The target was an MPN domain-containing protein from an unclassified Chloroflexota bacterium.

Target sequence: MGKLIIPIDIATKVLGYVKEKFPEESCGLLAGFDNKVTIEIPITNQLHSPIKYFMDPMELFKALEKIETLKLDLLGIFHSHPKGPPRPSETDIKEFLYPEVATIICYPESNNWKMKAFLIEHDCYTEMELVIG

The starting binder was an antibody Fv, with heavy and light chains each numbered sequentially as shown: VH: QVQLVQSGAEVRKPGASTKVSCKASGYTFTDYFMHWVRQAPGQGLEWMGIIIGGDDKATYAQKLQGRVTMTRDTSTSTVYMELSSLRSEDTAVYYCARLGLVGQGGAPDNYYWGQGTLVTVSS VL: QSVLTQPSSVSGTPGQRVTISCSGSSSNRGISSVNWYQQLPGTAPKLLIYGNKFGPSGVPDRFSGSKSGTSASLAISGLQSEDEADYYCAALYLRSLRWVFGGGTKLTVL

Folding the sequences together gives this model.
């Protein structure tokens, strides 16, 4: 549908965060304006699990309050797939209930970490154009 | 099995306050948010506010700002909703509910309601 | 701020299929997919559909949900007398952490 723009410094911070948390899945929020991300908010995965995430409730509450106070839009929700694949899992699709918020999957590839963006709705997903820069 | 058990029905006069309790069991209380929703006789559902279990942080519906306070007691896994300066239009059934939120799992097992508490405001 | 609009009532006869609509405003960034609740008189709401279309365990398959654009639908096939109830659509605004409910639809089984 549209595209999501993530500045290189923000993308670098997100990928650094998910790499640091390996082998656990990690997660967080992306907020901004006009489909351009202006802030990343990492959130502790309370499960500390390599295959599932559950955002720490207090951190999530504070993150959403911050987004509201800054009058930003919630543009994306990121999490990592430490073992791949670089696409939403069946669980991601079934449990994601926010069709206008992008899902960002961070994944390892050839000793690097990369990200892809998706929109999830009606038990399916569509890859969204992601512009880093 | 998640249960939300609320305090009993109340009758209050205009200008008084009411405080409804909601005792949670069957899950880790501090991991989830609790919402309050009310329903006046013959009317629809009206969201009142949300509280998180780990801190006395709450967000309230703008219509009720200044009259509603939500608190919790983690030692008893209980949430409280207090509404002050009662008016006749506050007569309603008050529900606590554990509703889903992003990053909390959207599965149907995260959608639980208390039995409701009737609060009647009459002179 | 956004409003979820439902018809005030619908009716049908046993065995018929009925549909209840839920229309949202166009300014819905950060809103969740739609849930549907059934409320029998004197009881708390019961979840019928979450995520626009998914039925939780224990809800009969004759209840189904769909969404197209800003409009969501609950369909009840094989209508039964016990389906007579109030039905609400609901969604969450993530930015304000606020649930929004439609006005409710009274279903009458004739």
């Amino acid at each position: 549908m549209g595209k999501l723009i993530i500045p290189i410094d923000i993308a670098t911070k997100v990928l650094g965060y998910v790499k640091e948390k390996f082998p656990e899945e990690s997660c967080g929020l992306l907020a901004g304006f006009d489909n351009k991300v202006t802030i990343e908010i990492p959130i502790t995965n309370q499960l500390h699990s390599p295959i599932k995430y559950f955002m720490d409730p207090m951190e999530l509450f504070k993150a959403l309050e911050k987004i509201e106070t800054l009058k930003l839009d919630l543009l994306g929700i990121f999490h990592s797939h430490p073992k791949g694949p670089p696409r939403p899992s069946e669980t991601d699709i079934k449990e994601f209930l926010y069709p206008e918020v992008a899902t960002i999957i961070c994944y390892p590839e050839s000793n690097n970490w990369k990200m892809k963006a998706f929109l999830i709705e009606h038990d399916c997903y569509t890859e969204m154009e992601l512009v880093i820069g | 099995q998640v249960q939300l058990v609320q305090s009993g029905a109340e009758v209050r006069k205009p200008g008084a306050s009411t405080k409804v309790s909601c005792k949670a069991s069957g899950y880790t209380f501090t991991d989830y948010f609790m919402h309050w929703v009310r329903q006046a006789p013959g009317q629809g559902l009206e969201w009142m506010g949300i509280i998180i279990g780990g801190d006395d942080k709450a967000t309230y519906a703008q219509k009720l700002q200044g009259r509603v306070t939500m608190t919790r007691d983690t030692s008893t896994s209980t949430v409280y909703m207090e509404l002050s300066s009662l008016r006749s239009e506050d007569t309603a059934v008050y529900y606590c509910a554990r509703l889903g939120l992003v990053g909390q799992g959207g599965a149907p097992d995260n959608y639980y309601w208390g039995q409701g508490t009737l609060v009647t405001v009459s002179s | 701020q956004s409003v979820l609009t439902q018809p005030s009532s619908v009716s049908g006869t046993p065995g018929q299929r009925v549909t209840i609509s839920c229309s949202g405003s166009s300014s819905n960034r950060g809103i969740s997919s739609v849930n549907w609740y059934q409320q029998l008189p004197g009881t708390a709401p019961k979840l019928l559909i979450y995520g626009n279309k998914f039925g939780p365990s224990g809800v009969p398959d004759r209840f189904s949900g769909s969404k197209s654009g800003t409009s969501a639908s609950l369909a009840i096939s094989g209508l039964q007398s016990e389906d007579e109830a109030d039905y609400y659509c609901a969604a969450l605004y993530l930015r304000s952490l606020r649930w929004v409910f439609g006005g409710g639809t009274k279903l009458t089984v004739l």

Every structure and every statement about binding here comes from computation, not from experiment.

## Mutant 1: light Leu94Phe

This swap put a larger, aromatic side chain in CDR-L3. The model said it left the interface with the target about as strong as before, so the starting design remained the reference. Leu94 had packed against target Leu74 and Tyr98; Phe94 kept both and also reached Val101. Meanwhile, heavy Leu101 and heavy Val102 lost their packing on target Leu60, though Val102 picked up Leu64. The extra light-chain contact may simply have been offset by those heavy-chain losses.

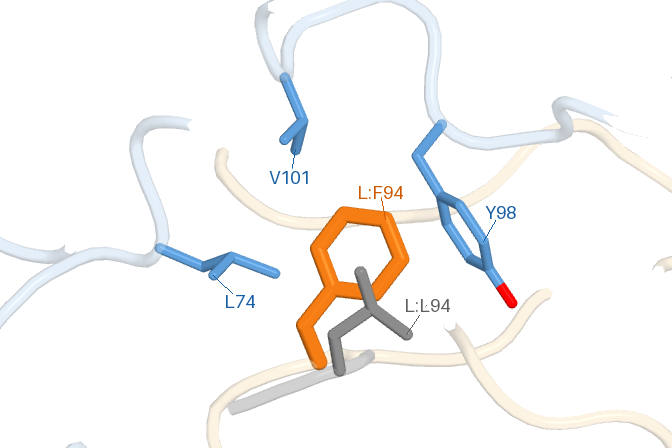
Light Leu94Phe beside target Leu74, Tyr98 and Val101, with the old side chain in gray, the new one in orange and the target's residues in blue. The close-ups each come from a single predicted structure, whose polar contacts are dashed; the discussion ignores those that don't recur across predictions.

## Mutant 2: heavy Ile52Val + light Asn52Asp

One swap trimmed a side chain in CDR-H2, and the other introduced a negative charge in CDR-L2. The double mutant showed improved predicted binding and became the new reference. Heavy Ile52 had packed on target Pro57, Met58 and Phe61, whereas Val52 held only Met58. Light Asn52 had packed on target His122; Asp52 kept that contact and added a hydrogen bond to His122, despite sitting near the like-charged Glu121. The new polar contact with His122 may have helped, but the two swaps were never tested apart.

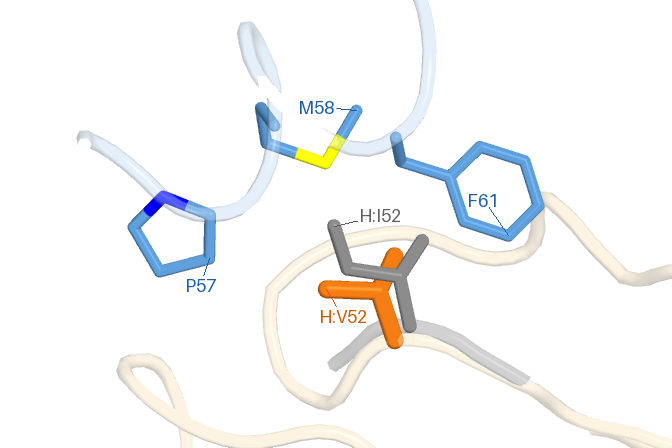
Heavy Ile52Val beside target Pro57, Met58 and Phe61.

## Mutant 3: light Ser32Leu

Here a small polar residue in CDR-L1 became a larger, greasy one. The substitution was predicted to reduce affinity for the target, and the reference stayed in place. Both Ser32 and Leu32 packed on target Tyr98, so the direct contact survived. The visible damage was next door: light Ser33 lost its backbone-to-backbone hydrogen bond with target Leu97, along with its side chain's hydrogen bond to the Leu97 backbone. The bulkier leucine may have disturbed this neighbor.

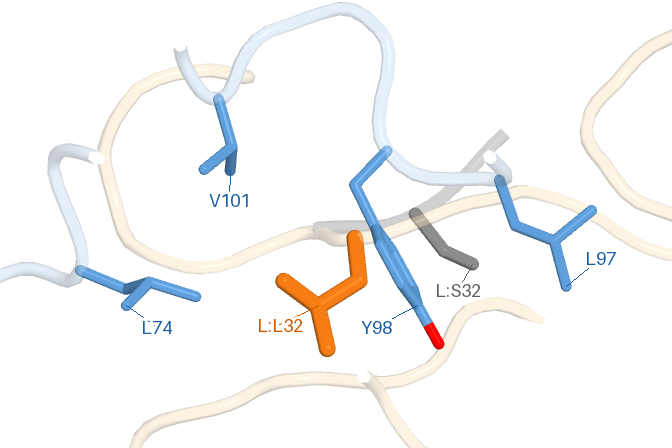
Light Ser32Leu beside target Leu74, Leu97, Tyr98 and Val101.

## Mutant 4: light Gly51Phe + light Arg95Lys

These swaps placed an aromatic ring in CDR-L2 and exchanged one positive residue for another in CDR-L3. The computed verdict was sharply reduced binding, so the reference was kept. Arg95 had packed on target Ile67 and Glu68, formed salt bridges with Glu68 and Asp73, and used its side chain to hydrogen-bond the Leu72 backbone. Lys95 retained only the Asp73 salt bridge. Phe51, by contrast, gained packing on Lys94, Glu95 and Leu97. Losing most of arginine's contacts is a likely contributor, although Phe51 could share the blame.

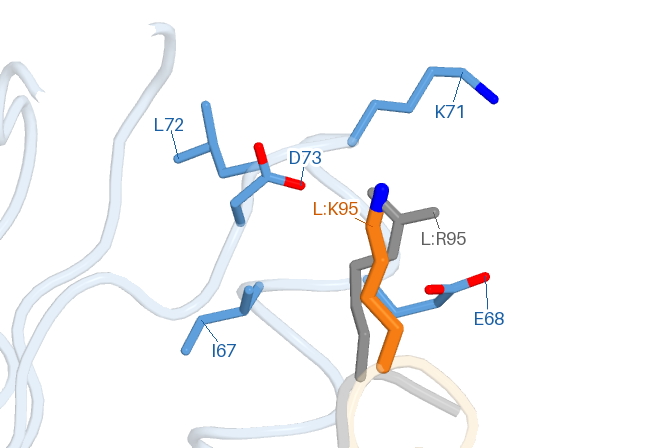
Light Arg95Lys beside target Ile67, Glu68, Lys71, Leu72 and Asp73.

## Mutant 5: heavy Ala107Asn + light Arg95Tyr

The heavy swap added a polar side chain in CDR-H3, while the light swap replaced the same CDR-L3 arginine with an uncharged aromatic residue. The model said the pair weakened the interface with the target, and the reference did not change. Asn107 gained packing and a hydrogen bond with target Glu95. Tyr95 still packed on Ile67 and Glu68, added Leu74, and hydrogen-bonded the Leu74 backbone through its side chain. It could not replace arginine's salt bridges with Glu68 and Asp73, which may explain the loss, though the pair was not separated.

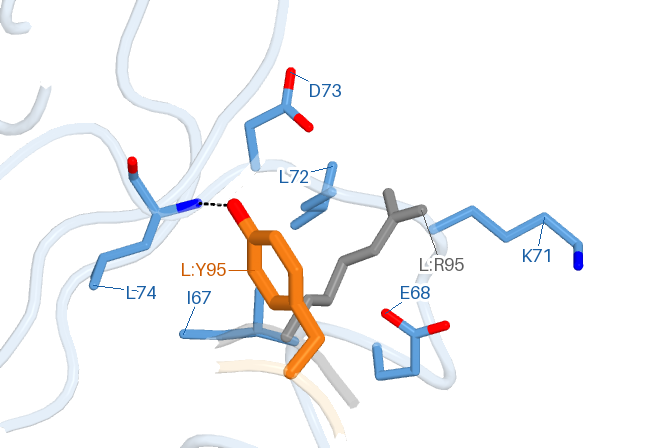
Light Arg95Tyr beside target Ile67, Glu68, Lys71, Leu72, Asp73 and Leu74.

## Mutant 6: heavy Ala58Val + light Ser33Ile

Both swaps enlarged a small residue, one in CDR-H2 and one in CDR-L1. The double mutant showed far weaker predicted binding, leaving the reference unchanged. Heavy position 58 stayed at the edge of contact with target Phe61 either way. Light Ser33 had made two hydrogen bonds to the Leu97 backbone, one from its own backbone and one from its side chain. Ile33 packed on Leu97 and Tyr98 but made neither bond. Isoleucine's side chain cannot hydrogen-bond, so part of that loss was to be expected; how much each swap contributed is unresolved.

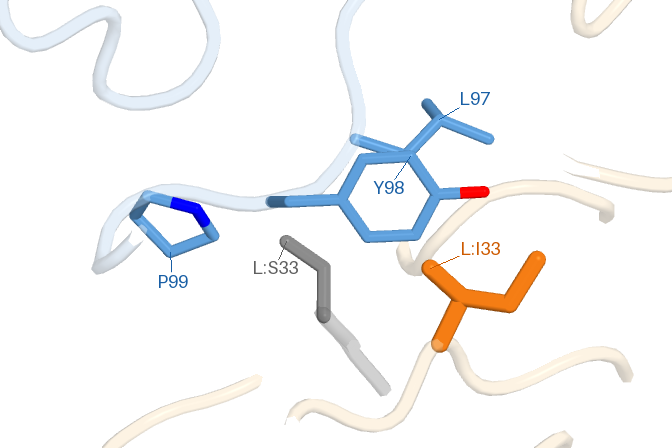
Light Ser33Ile beside target Leu97, Tyr98 and Pro99.

## Mutant 7: light Phe54Asn

This swap removed an aromatic ring from CDR-L2 and left a smaller polar side chain. It was predicted to be neutral for affinity, so the reference stood. Phe54 had packed on target His122 and Asp123, while Asn54 only grazed Asp123. The phenylalanine's packing therefore seemed to contribute little to the predicted binding.

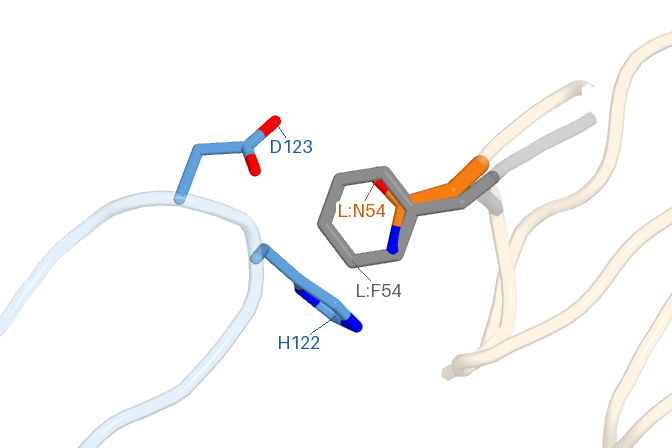
Light Phe54Asn beside target His122 and Asp123.

## Mutant 8: light Ile31Arg + light Phe54Arg

Two positive charges were added, one in CDR-L1 and one in CDR-L2. The computed verdict was improved binding, and this mutant became the reference. Arg54 exchanged phenylalanine's packing for a salt bridge with target Asp123 and side-chain hydrogen bonds to the backbones of Ile93 and Lys94. Arg31 came only marginally near Tyr98, where Ile31 had made no steady contact. Elsewhere, light Lys67 gained a salt bridge with Glu121, while light Lys53 lost its own with Asp123. Arginine's charge plausibly suited the acidic Asp123, but Arg31 was not tested separately.

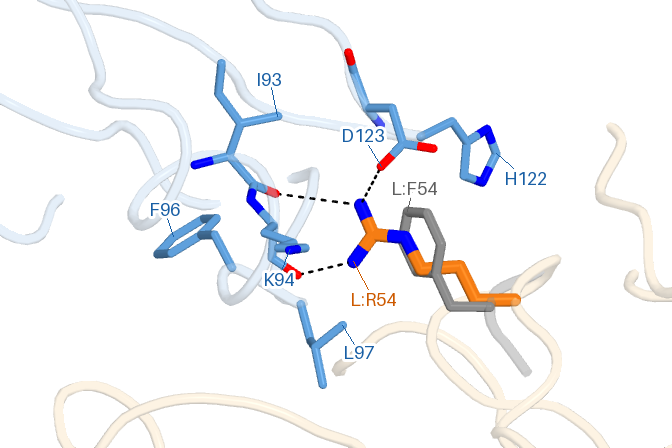
Light Phe54Arg beside target Ile93, Lys94, Phe96, Leu97, His122 and Asp123.

## Mutant 9: light Ser33Arg + light Arg54Lys

The first swap put a long, charged side chain at the CDR-L1 serine; the second kept the positive charge at position 54 but changed its shape. The model said the pair weakened the interface with the target, and the reference was retained. Arg33 kept the backbone pairing with Leu97, packed on Leu97, Pro99 and His122, and hydrogen-bonded the Phe96 and Ile120 backbones through its side chain. Lys54 kept a side-chain hydrogen bond to the Lys94 backbone but lost the Asp123 salt bridge. Light Lys67 also lost its salt bridge with Glu121. The missing charge pairs may have outweighed Arg33's new contacts.

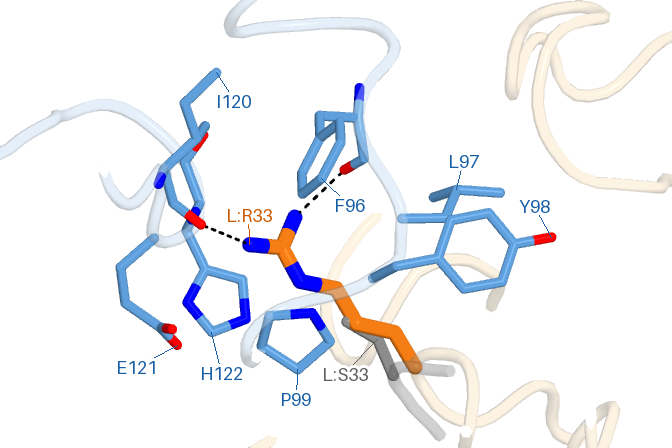
Light Ser33Arg beside target Phe96, Leu97, Tyr98, Pro99, Ile120, Glu121 and His122.

## Mutant 10: light Leu97Arg

A greasy CDR-L3 residue became a long, positively charged one. The mutant showed improved predicted binding and took over as the reference. Leu97 had packed on target Phe61 and Leu64. Arg97 kept both, added packing on Glu65, formed a salt bridge with Glu68, and hydrogen-bonded the Leu64 backbone through its side chain. Light Arg95 lost its salt bridge with Asp73 in the process. Because this swap was made alone, the gain belongs to it, probably because arginine could pair with an acidic residue without giving up the packing.

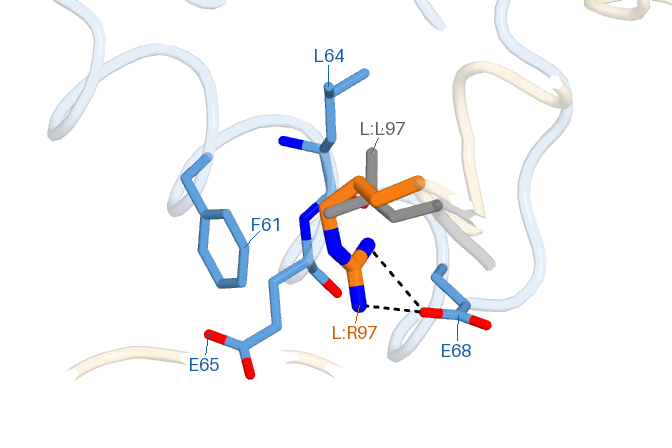
Light Leu97Arg beside target Phe61, Leu64, Glu65 and Glu68.

## Mutant 11: heavy Gly106Ser

This swap added a small hydroxyl-bearing side chain in CDR-H3. It was predicted to be neutral for affinity, and the reference carried on. Gly106 had sat close to target Glu95 without a firm contact; Ser106 made a hydrogen bond to Glu95. That bond came from the residue's backbone, not its new side chain, so the hydroxyl itself appeared to add little.

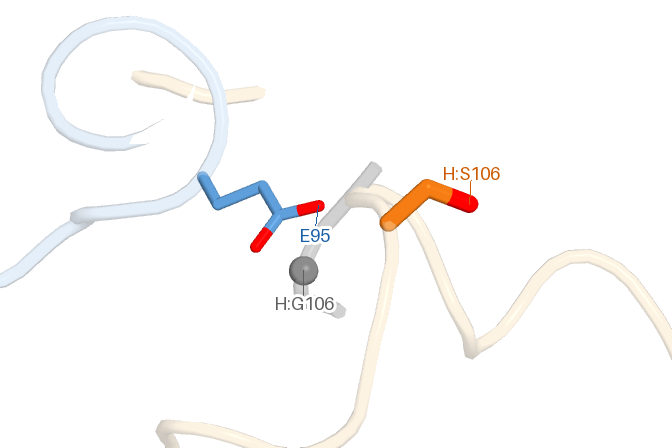
Heavy Gly106Ser beside target Glu95, with the old binder laid onto the new pose.

## Mutant 12: heavy Gly103Phe + light Ser32Gln

A large ring entered CDR-H3, and a longer polar side chain entered CDR-L1. The computed verdict was unchanged binding, so the reference held. Phe103 packed widely, touching target Tyr53, Met55, Leu60, Ile77, Phe96 and Tyr98, where Gly103 had made only marginal contact. Gln32, however, lost Ser32's packing on Tyr98, heavy Phe33 lost Leu60, and heavy Val102 lost Ile77. The new aromatic packing may have been cancelled by these losses.

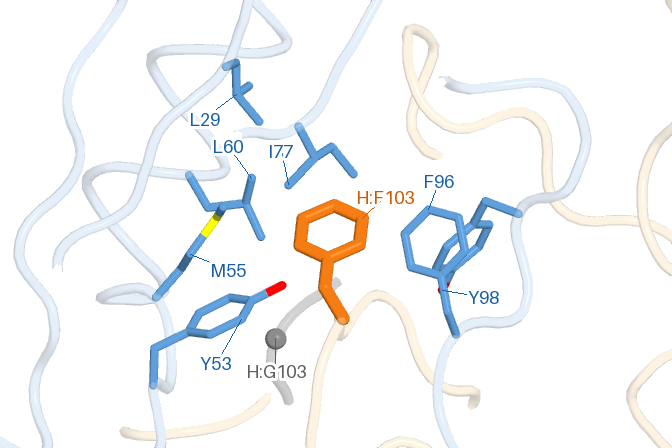
Heavy Gly103Phe beside target Leu29, Tyr53, Met55, Leu60, Ile77, Phe96 and Tyr98.

## Mutant 13: light Ser96Asp

This swap put a negative charge in CDR-L3. The model said it strengthened the interface with the target, and the mutant became the reference. Ser96 had lain near target Glu68 without firm contact; Asp96 packed on Glu68 despite the like charges. That contact alone does not explain the gain. Elsewhere, light Asn28 gained packing on Asp73 and a backbone-to-backbone hydrogen bond with Leu74, while heavy Ile50 gained packing on Phe61. These indirect changes may have mattered more.

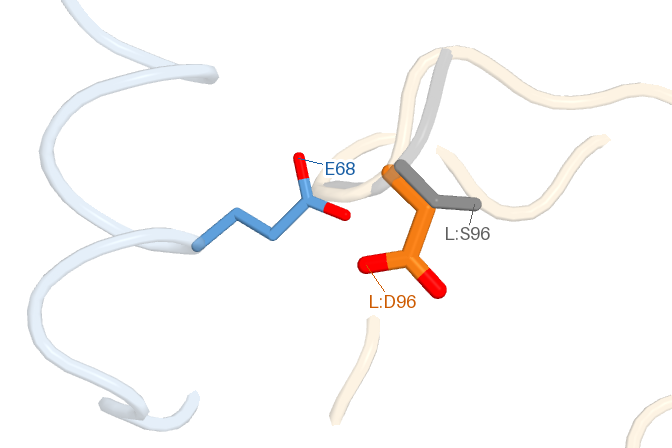
Light Ser96Asp beside target Glu68.

## Mutant 14: heavy Gly54Met + light Lys53Phe

One swap extended a CDR-H2 glycine, and the other replaced a CDR-L2 lysine with an aromatic residue. The double mutant showed unchanged predicted binding, and the reference stayed. Met54 made no steady target contact, and Phe53 packed on target His122 just as Lys53 had. Light Ser33 lost its side-chain hydrogen bond to the Leu97 backbone, while heavy Lys57 gained packing on Met58. With the His122 contact preserved, the lysine's charge seemed dispensable here.

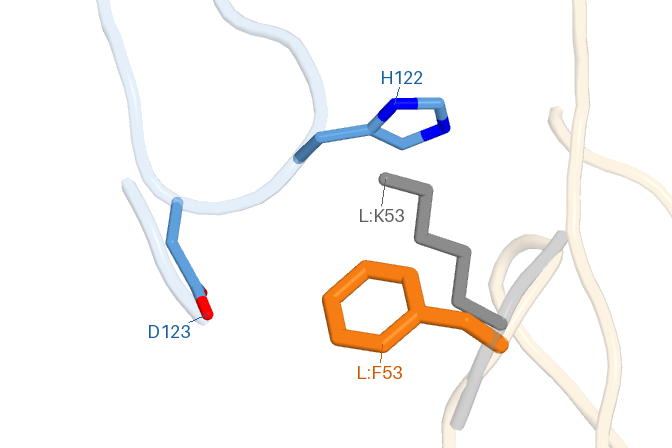
Light Lys53Phe beside target His122 and Asp123.

## Mutant 15: light Gly30Leu + light Arg95Trp

These swaps enlarged a CDR-L1 glycine and traded the CDR-L3 arginine for a bulky aromatic residue. The pair was predicted to reduce affinity greatly, so the reference was kept. Arg95 had packed on target Ile67, Glu68 and Leu74, with a side-chain hydrogen bond to the Leu72 backbone. Trp95 packed on Leu64, Ile67, Asp73 and Leu74 but lost that hydrogen bond. Leu30 made only marginal contact with Asp73, and light Asn28 lost its contacts with Asp73 and Leu74. Added bulk evidently did not make up for the lost polar contacts, though the two swaps cannot be told apart.

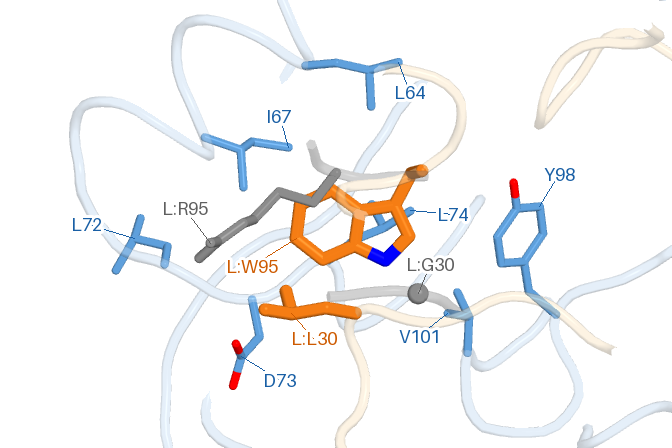
Light Arg95Trp and light Gly30Leu beside target Leu64, Ile67, Leu72, Asp73, Leu74, Tyr98 and Val101.

## Mutant 16: heavy Asp55Trp + light Gly51Ile

Both swaps added greasy bulk, in CDR-H2 and CDR-L2. The computed verdict was unchanged binding, leaving the reference as it was. Asp55 had packed on target Met58; Trp55 kept that and added Lys62. Ile51 packed on Leu97, which Gly51 had only approached. Against this, heavy Ile50 lost Phe61 and light Leu92 lost Tyr98, so the gains and losses may have balanced.

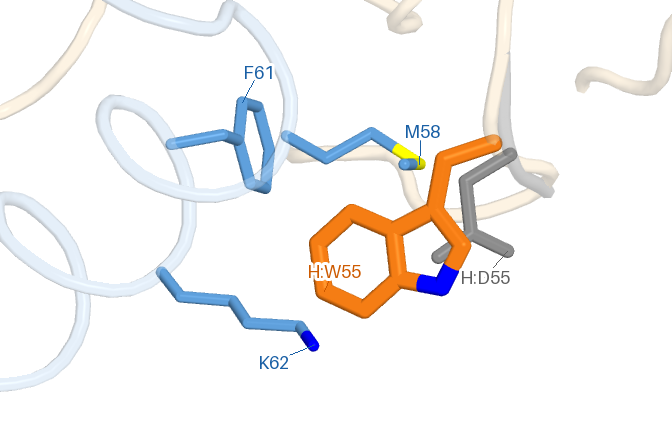
Heavy Asp55Trp beside target Met58, Phe61 and Lys62.

## Mutant 17: heavy Asp31Ser + light Arg54Lys

The heavy swap removed a negative charge from CDR-H1, and the light swap exchanged arginine for lysine in CDR-L2. The model said the pair left the interface with the target intact, and the reference was not replaced. Ser31 kept the hydrogen bond to target Gln46 but lost packing on Phe54. Lys54 kept both the Asp123 salt bridge and the side-chain hydrogen bond to the Lys94 backbone, losing only its packing on Lys94. Preserving the main polar contacts probably explains the tie.

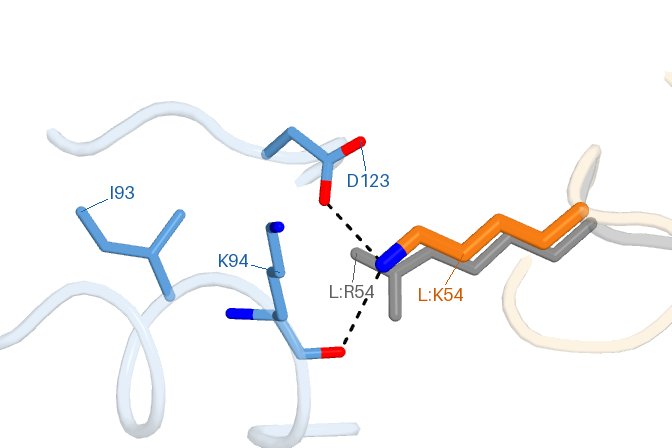
Light Arg54Lys beside target Ile93, Lys94 and Asp123.

## The overall best

The best design was the light Ser96Asp mutant, which also carried heavy Ile52Val and light Asn52Asp, Ile31Arg, Phe54Arg and Leu97Arg. Its predicted binding was far better than that of the starting design.

Final sequence: VH: QVQLVQSGAEVRKPGASTKVSCKASGYTFTDYFMHWVRQAPGQGLEWMGIIVGGDDKATYAQKLQGRVTMTRDTSTSTVYMELSSLRSEDTAVYYCARLGLVGQGGAPDNYYWGQGTLVTVSS VL: QSVLTQPSSVSGTPGQRVTISCSGSSSNRGRSSVNWYQQLPGTAPKLLIYGDKRGPSGVPDRFSGSKSGTSASLAISGLQSEDEADYYCAALYLRDRRWVFGGGTKLTVL

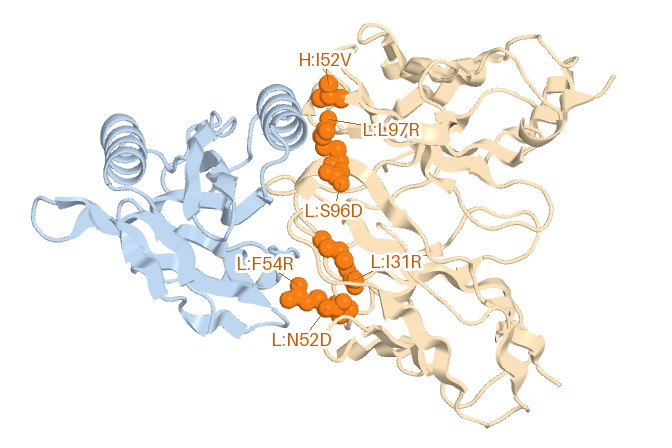
The whole final complex, with the target in pale blue, the binder in pale orange and the side chains that differ from the start as orange spheres.

## What this target wants from a binder

The predictions favor positive side chains facing the target's acidic residues. Light Arg97 is the clearest case: tested alone, it improved predicted binding while pairing with Glu68 and packing on Phe61 and Leu64. Light position 95 also favored arginine; lysine, tyrosine and tryptophan all fared worse, though each came with a second swap. At light position 54, arginine arrived with a gain, and lysine matched it when the Asp123 salt bridge survived.

Light Ser33 is best left small and able to hydrogen-bond the Leu97 backbone. Isoleucine and arginine there both accompanied losses, again in pairs. At neighboring Ser32, leucine alone was harmful, while glutamine was tolerated alongside another swap.

Light Asp52 may suit His122, and light Asp96 helped on its own for reasons its contacts leave unclear. On the heavy chain, Phe33, Val52, Leu101 and Val102 supply greasy packing around Pro57, Met58, Leu60 and Phe61, while Lys57 pairs with Glu65. Extra bulk at heavy positions 55 and 103 brought new contacts but no predicted gain in the pairs tested. The main thing to avoid is buying packing at the cost of the light chain's salt bridges and hydrogen bonds.